The starting design is a 68-residue minibinder whose two helices lie against a PadR family DNA-binding transcriptional regulator from Bacillales.

Target sequence: MGRKDSISSGDLTDTHYYILLSLMTPMHGYAVMQKVEDLTEGHVVMGPGSVYTMIQKLLKAGYIKPSEQAAEQRKSYVITNQGIDIFQKELKRRKKMVEHGENALQMKGEQLP

Starting binder sequence: MSEDEELLAQALRFAREFLREAEEILAEAEEEEDDEDEEELEELAEDLYEFLADFLAGAIEEVRRRRR

The two are predicted to dock like this:
Amino acid sequence: MGRKDSISSGDLTDTHYYILLSLMTPMHGYAVMQKVEDLTEGHVVMGPGSVYTMIQKLLKAGYIKPSEQAAEQRKSYVITNQGIDIFQKELKRRKKMVEHGENALQMKGEQLP
Amino acid sequence: MSEDEELLAQALRFAREFLREAEEILAEAEEEEDDEDEEELEELAEDLYEFLADFLAGAIEEVRRRRR
């Protein structure tokens, strides 16, 4: 079984998706961890090391960068234009999945009495 | 017990967990590097330390924000 990095293959995992979504606003790592858990109502939970690892991967991919507000003492991150592009691509993919599911459910309902 | 004390205790628990995870990250880096450069490992360790410091500062700031 080959282990593929979703960022490298173009698809985003749920975790990467929600990290990028959170970083539409500049945030430090603790805030990102809390935001992702809150947004997903606990379905995505990261430990501090996982937050570090994910942020490093997104930085290396060019999808986030250190915040331009470097006058702050804490390191913050924000999504880049490249990160927005990959996020939009994934959002579009997920929209199609929703449409497919809704259509399938609607067709089944039309076949039932 | 005050909310500040509980949140600080929670931050310290996160720090212990992070340090444990950081040891794993450094161990994996040591194993993957064929010709391991001590300087590269030191830079990784410094990056992990800086990240932890920023992480704890964020937790402390959140405690202070909740008091306001």

On the binder's first helix, Phe14, Glu17, Phe18 and Glu21 gather around target Pro48 and Gly49. On the second, Asp47, Leu48 and Phe51 meet target Tyr52, Phe55 and Ala59 meet target Tyr30, and Glu50, Asp54, Ala57 and Glu61 face the target loop bearing Arg74 and Lys75. All structures and binding outcomes here are computed predictions, not measurements. Each trial makes substitutions in the parent, the best binder so far.

How does Asp47Tyr + Phe51Asp + Phe55Ala affect the predicted favourability of binding? It goes down, and the parent stays. In the parent, Asp47 hydrogen-bonds to target Tyr52, Phe51 rests against target Val51, Tyr52 and Ile55, and Phe55 covers target Gly29, Tyr30, Met33 and Pro48. The variant cannot be placed reliably, plausibly because a charge and a methyl group are poor replacements for rings on this largely nonpolar surface.

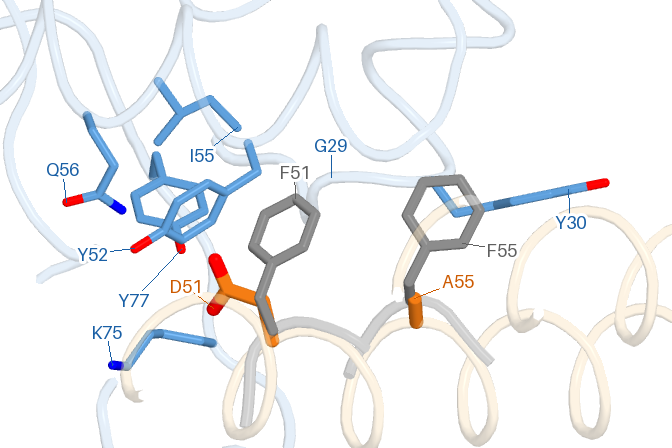
Phe51Asp + Phe55Ala overlaid on the parent's pose, with old side chains gray, new ones orange, and target residues including Tyr30, Tyr52 and Ile55 blue. Each close-up shows one of several predicted models, with close polar atoms joined by dashes; the discussion ignores those that don't recur across predictions.

After Phe14Leu + Leu52Phe, is the binder predicted to attach better? Yes, and this variant becomes the parent. Phe14 touched target Tyr30, Met33 and Pro48, whereas Leu14 keeps only Pro48 in this model. Neither side chain at binder position 52 makes lasting contact. Glu61 loses its packing against target Arg74, but Glu21, Ile25 and Phe55 gain target Gly47, Thr53 and Val51, respectively, suggesting that the helices settle differently.

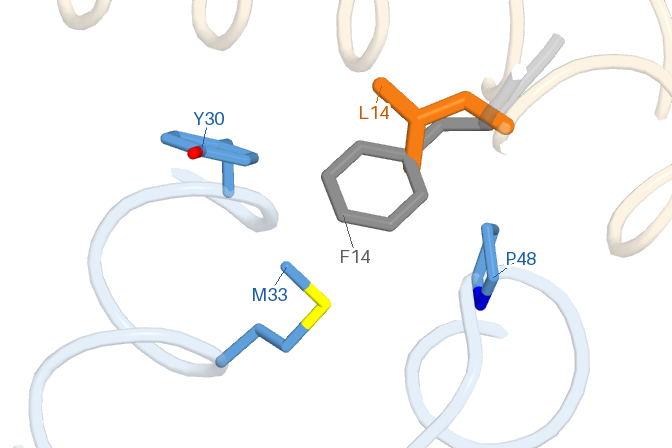
Phe14Leu beside target Tyr30, Met33 and Pro48.

Would Gln10Val + Phe55Met + Arg67His bind less well than the parent? No, it is predicted to bind better, and all three substitutions carry forward. Val10 reaches target Tyr30, which Gln10 did not hold, while flexible, nonpolar Met55 keeps the ring's partners. Binder position 67 stays off the interface, and Ile25 loses target Thr53. Improved nonpolar fit around target Tyr30 may explain the gain.

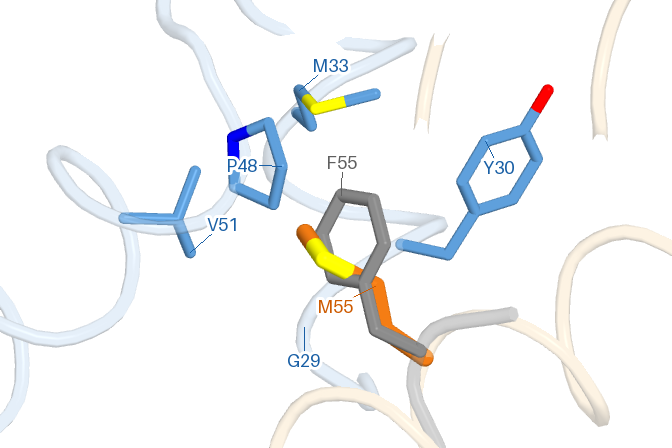
Phe55Met among target Gly29, Tyr30, Met33, Pro48 and Val51.

What does Glu21Gly + Glu28Gly do to the computed favourability of binding? It falls, so the parent stands. Glu21 lay against target Gly47 and Gly49 and hydrogen-bonded to the Gly49 backbone and to target Ser50. Gly21 only grazes target Gly49. Binder position 28 has no lasting contact either way, although both glycines could also loosen the helix.

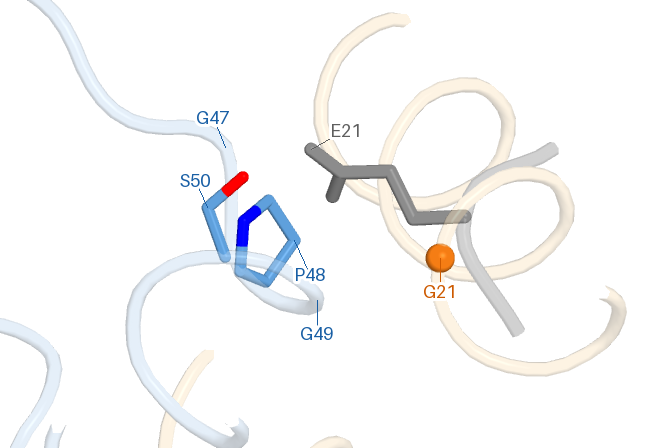
Glu21Gly beside target Gly47, Pro48, Gly49 and Ser50.

Does the modelled binder attach better after Ala57Asn + Ala59Ile + Glu61Ala? No, it is predicted to attach far less well and is set aside. Ala61 cannot form Glu61's salt bridge to target Arg74, and Asn57 loses alanine's faint contact with that arginine. Ile59 still meets target Tyr30, but Glu62 no longer does, and Glu21 loses its hydrogen bond to target Ser50. The missing charge pair and added bulk may both contribute.

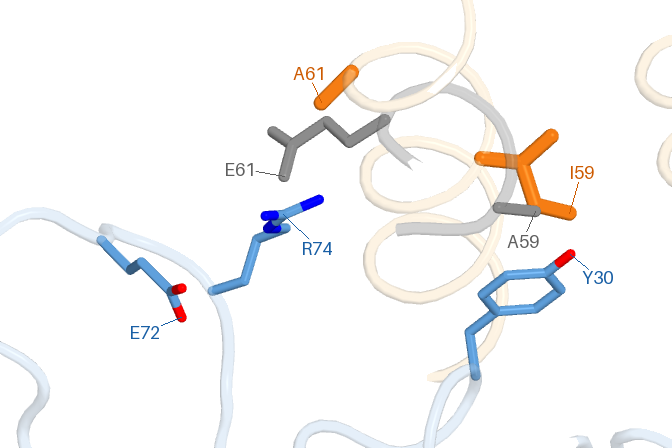
Glu61Ala + Ala59Ile with target Tyr30, Glu72 and Arg74.

Would Leu7Ile + Asp47Ser + Tyr49Arg be expected to bind less well? No, about as well, and the parent is retained. Ser47 preserves both the packing and the hydrogen bond with target Tyr52, suggesting that a small hydroxyl can stand in for the carboxylate. Binder positions 7 and 49 hold no target residue before or after, and some packing elsewhere lapses without evident cost.

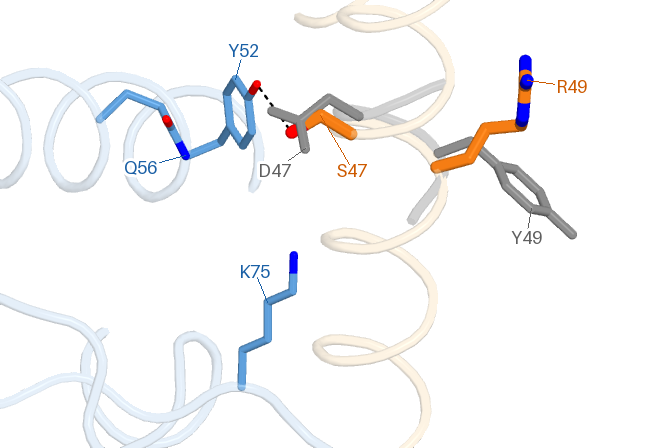
Asp47Ser + Tyr49Arg with target Tyr52, Gln56 and Lys75.

How does predicted binding respond to Phe18Val + Glu21Tyr + Asp47Asn? It becomes far less favourable, and the substitutions are dropped. The parent uses Phe18 against target Pro48, Glu21 at target Gly49 and Ser50, and Asp47 at target Tyr52. No dependable arrangement emerges for the variant. Shrinking one side chain while replacing a nearby carboxylate with a bulky ring may spoil the first helix's fit.

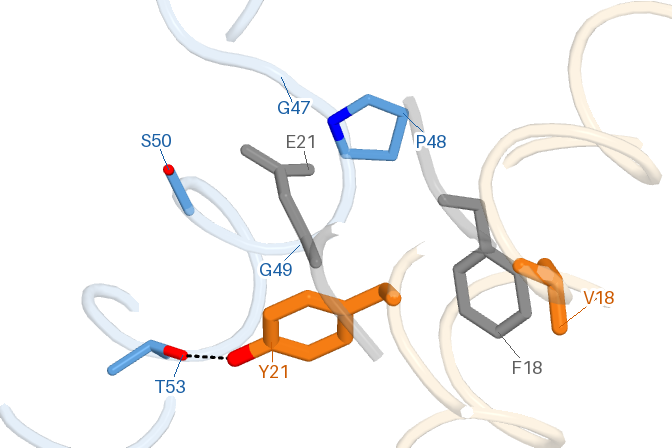
Glu21Tyr + Phe18Val near target Pro48, Gly49, Ser50 and Thr53.

With Glu21Ala + Phe51Trp, is attachment predicted to improve? No, it is much poorer, and the parent stays. Alanine cannot make Glu21's side-chain hydrogen bonds, and tryptophan may be too large for Phe51's place against target Val51, Tyr52 and Ile55. The variant's position is too uncertain to reveal new contacts.

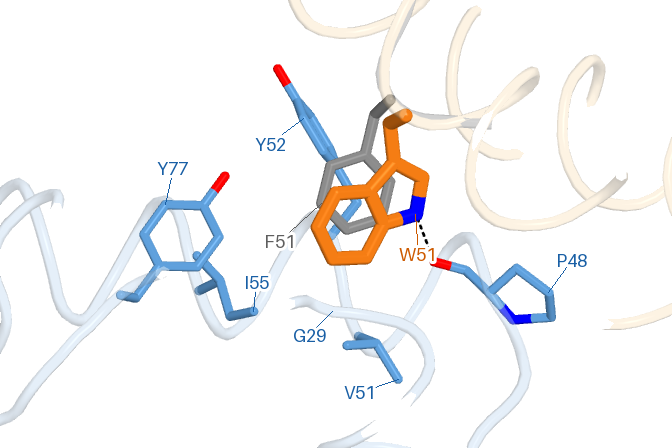
Phe51Trp among target Val51, Tyr52, Ile55 and Tyr77.

Would Glu21Ala + Glu61Leu bind less well than the parent? Yes, predicted binding weakens, so neither substitution is kept. Ala21 merely brushes target Gly49, and Leu61 brushes target Arg74, with the hydrogen bonds and salt bridge gone. Glu21Ala also featured in the previous, steeper decline, which hints that Phe51Trp was costly there.

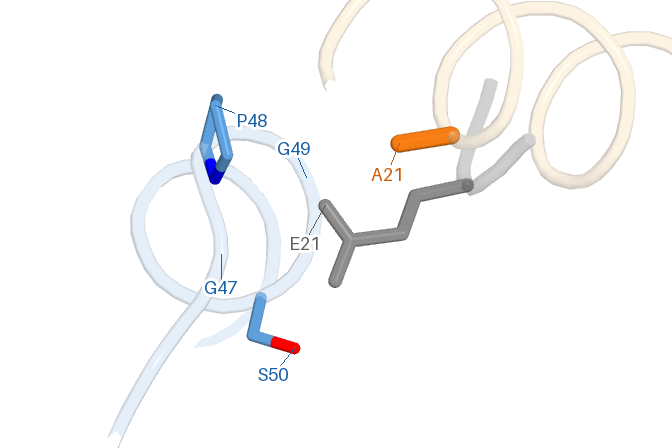
Glu21Ala beside target Gly47, Pro48, Gly49 and Ser50.

How is the computed favourability of binding affected by Ala11Leu + Ala27Arg? It goes up, giving a new parent. Neither first-helix position touches the target steadily, before or after, but binder Phe52 now reaches target Pro48. The effect may be indirect, perhaps through altered packing within the binder.

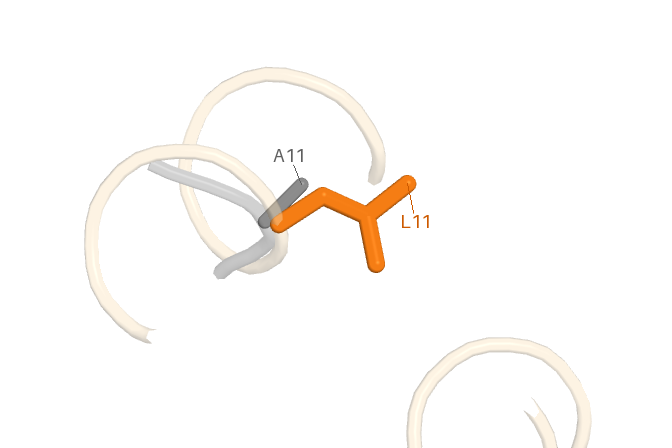
Ala11Leu, with no target residue near enough to draw.

After Leu12Ala + Ala15Thr + Glu30Ala, is the binder expected to attach better? Yes, and all three substitutions are adopted. These first-helix positions lack lasting target contacts in both designs. Binder Phe51 gains target Tyr77 while Met55 loses target Val51, an exchange that does not clearly explain the improvement.

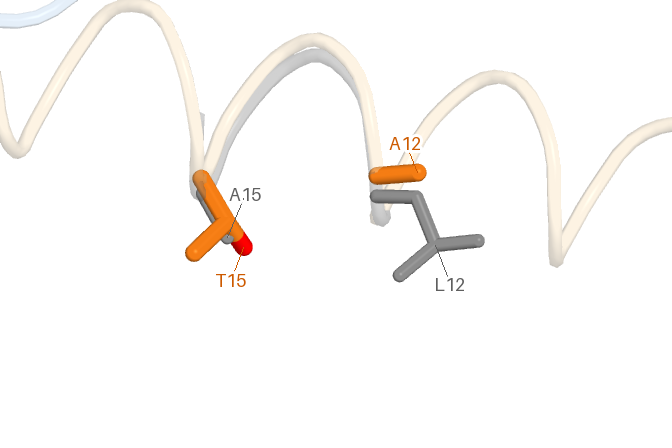
Leu12Ala + Ala15Thr, with no target residue within drawing range.

Would Val10Met + Ala57Glu + Glu61Gln be predicted to bind less well? Yes, and the parent remains. Binder position 10 only skims target Tyr30 with either side chain. Ala57 and Glu61 both lay against target Arg74, which their replacements hardly reach. Neutral Gln61 forfeits the salt bridge, and the new charge on Glu57 apparently cannot compensate.

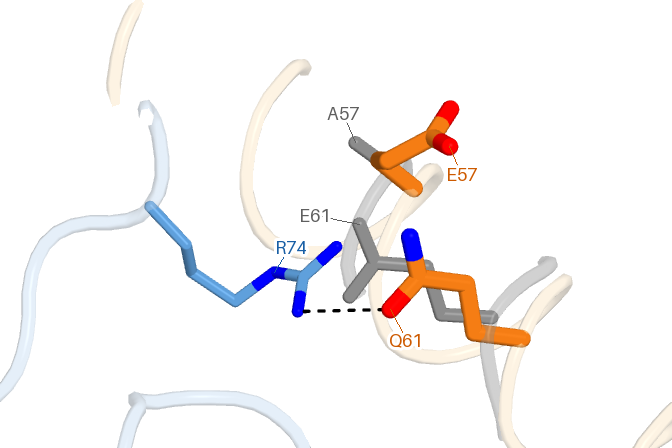
Glu61Gln + Ala57Glu beside target Arg74.

What happens to the predicted favourability of binding with Phe52Lys + Ala59Gly + Glu62Lys? It drops, and the variant is discarded. Lys52 gives up the ring's contact with target Pro48, and Gly59 scarcely meets target Tyr30. Lys62 keeps its predecessor's contact with that tyrosine and adds a hydrogen bond to target Gln34, while Asp47 gains a salt bridge to target Lys75. Lost nonpolar packing seems to outweigh these polar gains.

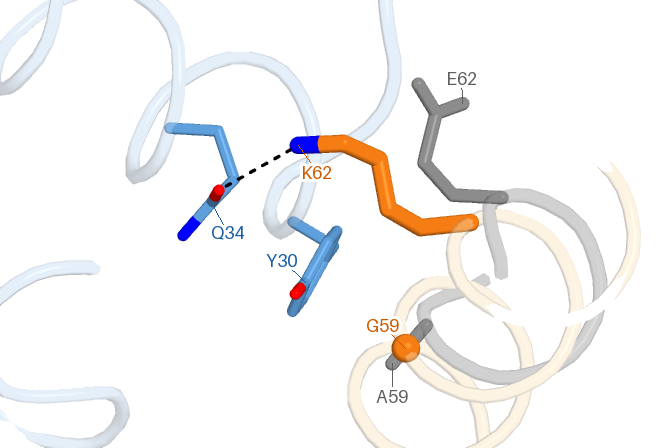
Glu62Lys + Ala59Gly near target Tyr30 and Gln34.

Does Ile25Val + Phe51Val + Ala57Lys make the binder attach better? No, predicted attachment is far weaker, so the parent stays. Ile25 touched target Gly49 and Thr53, Phe51 nestled among target Val51, Tyr52, Ile55 and Tyr77, and Ala57 met target Arg74. The variant finds no convincing placement. The shorter valines may leave gaps, and lysine may repel the arginine.

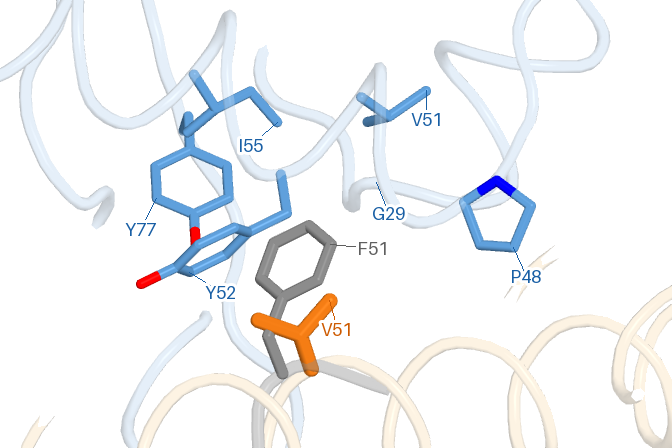
Phe51Val among target Val51, Tyr52, Ile55 and Tyr77.

Would Phe18Ala + Asp54Asn + Glu62Tyr bind less well than the parent? Yes, according to the prediction, and it is not carried forward. Ala18 still touches target Pro48, and Tyr62 extends from target Tyr30 to Ala31 and Gln34. However, Asn54 only grazes target Arg74 and Lys75 and loses Asp54's hydrogen bond to the lysine's backbone. Removing a negative charge beside this basic loop is a plausible cause.

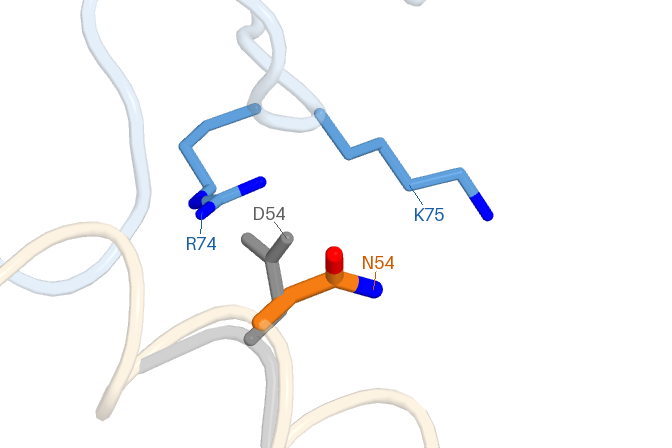
Asp54Asn beside target Arg74 and Lys75.

How does Ser2Thr + Ala45Arg affect the predicted favourability of binding? It is essentially unchanged, and the parent is kept. Binder position 2, in a loop, and position 45, on the second helix, make no lasting target contact in either design, consistent with this result.

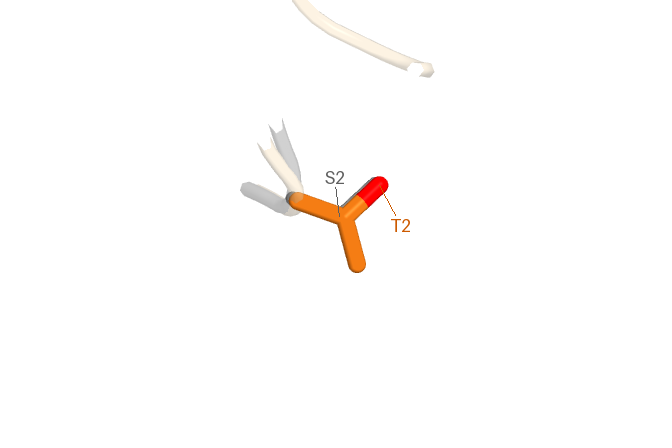
Ser2Thr, with no target residue close enough to show.

The best design overall combines Gln10Val + Ala11Leu + Leu12Ala + Phe14Leu + Ala15Thr + Ala27Arg + Glu30Ala + Leu52Phe + Phe55Met + Arg67His. It is predicted to bind far better than the start, with a confidently modelled interface.

Final binder sequence: MSEDEELLAVLARLTREFLREAEEILREAAEEEDDEDEEELEELAEDLYEFFADMLAGAIEEVRRRHR

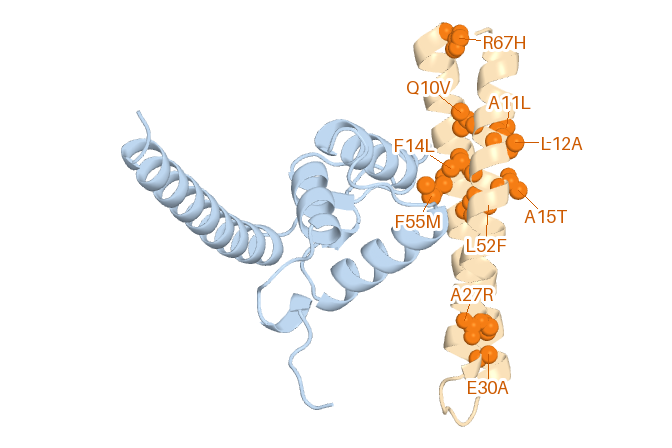
The final complex, with the target pale blue, the binder pale orange, and side chains that differ from the start as orange spheres.

Against this target, the predictions favour a nonpolar centre with polar anchors at its edges. Binder Phe51 suits the site formed by target Val51, Tyr52, Ile55 and Tyr77. Leu14 and Met55 cover target Tyr30, Met33 and Pro48, supported by Phe18 and Phe52 on the proline and small Ala59 on the tyrosine. The favoured anchors are acidic: Glu21 for target Gly49 and Ser50, and Glu50, Asp54 and Glu61 for target Arg74 and Lys75. At binder position 47, either aspartate or serine can hydrogen-bond to target Tyr52, and substitutions away from the interface can also help.

The predictions argue against removing the carboxylates of Glu21, Asp54 or Glu61, making Phe51 smaller, larger or charged, and trading nonpolar packing for peripheral polar contacts. Because every trial combined substitutions, these preferences for individual positions remain inferences.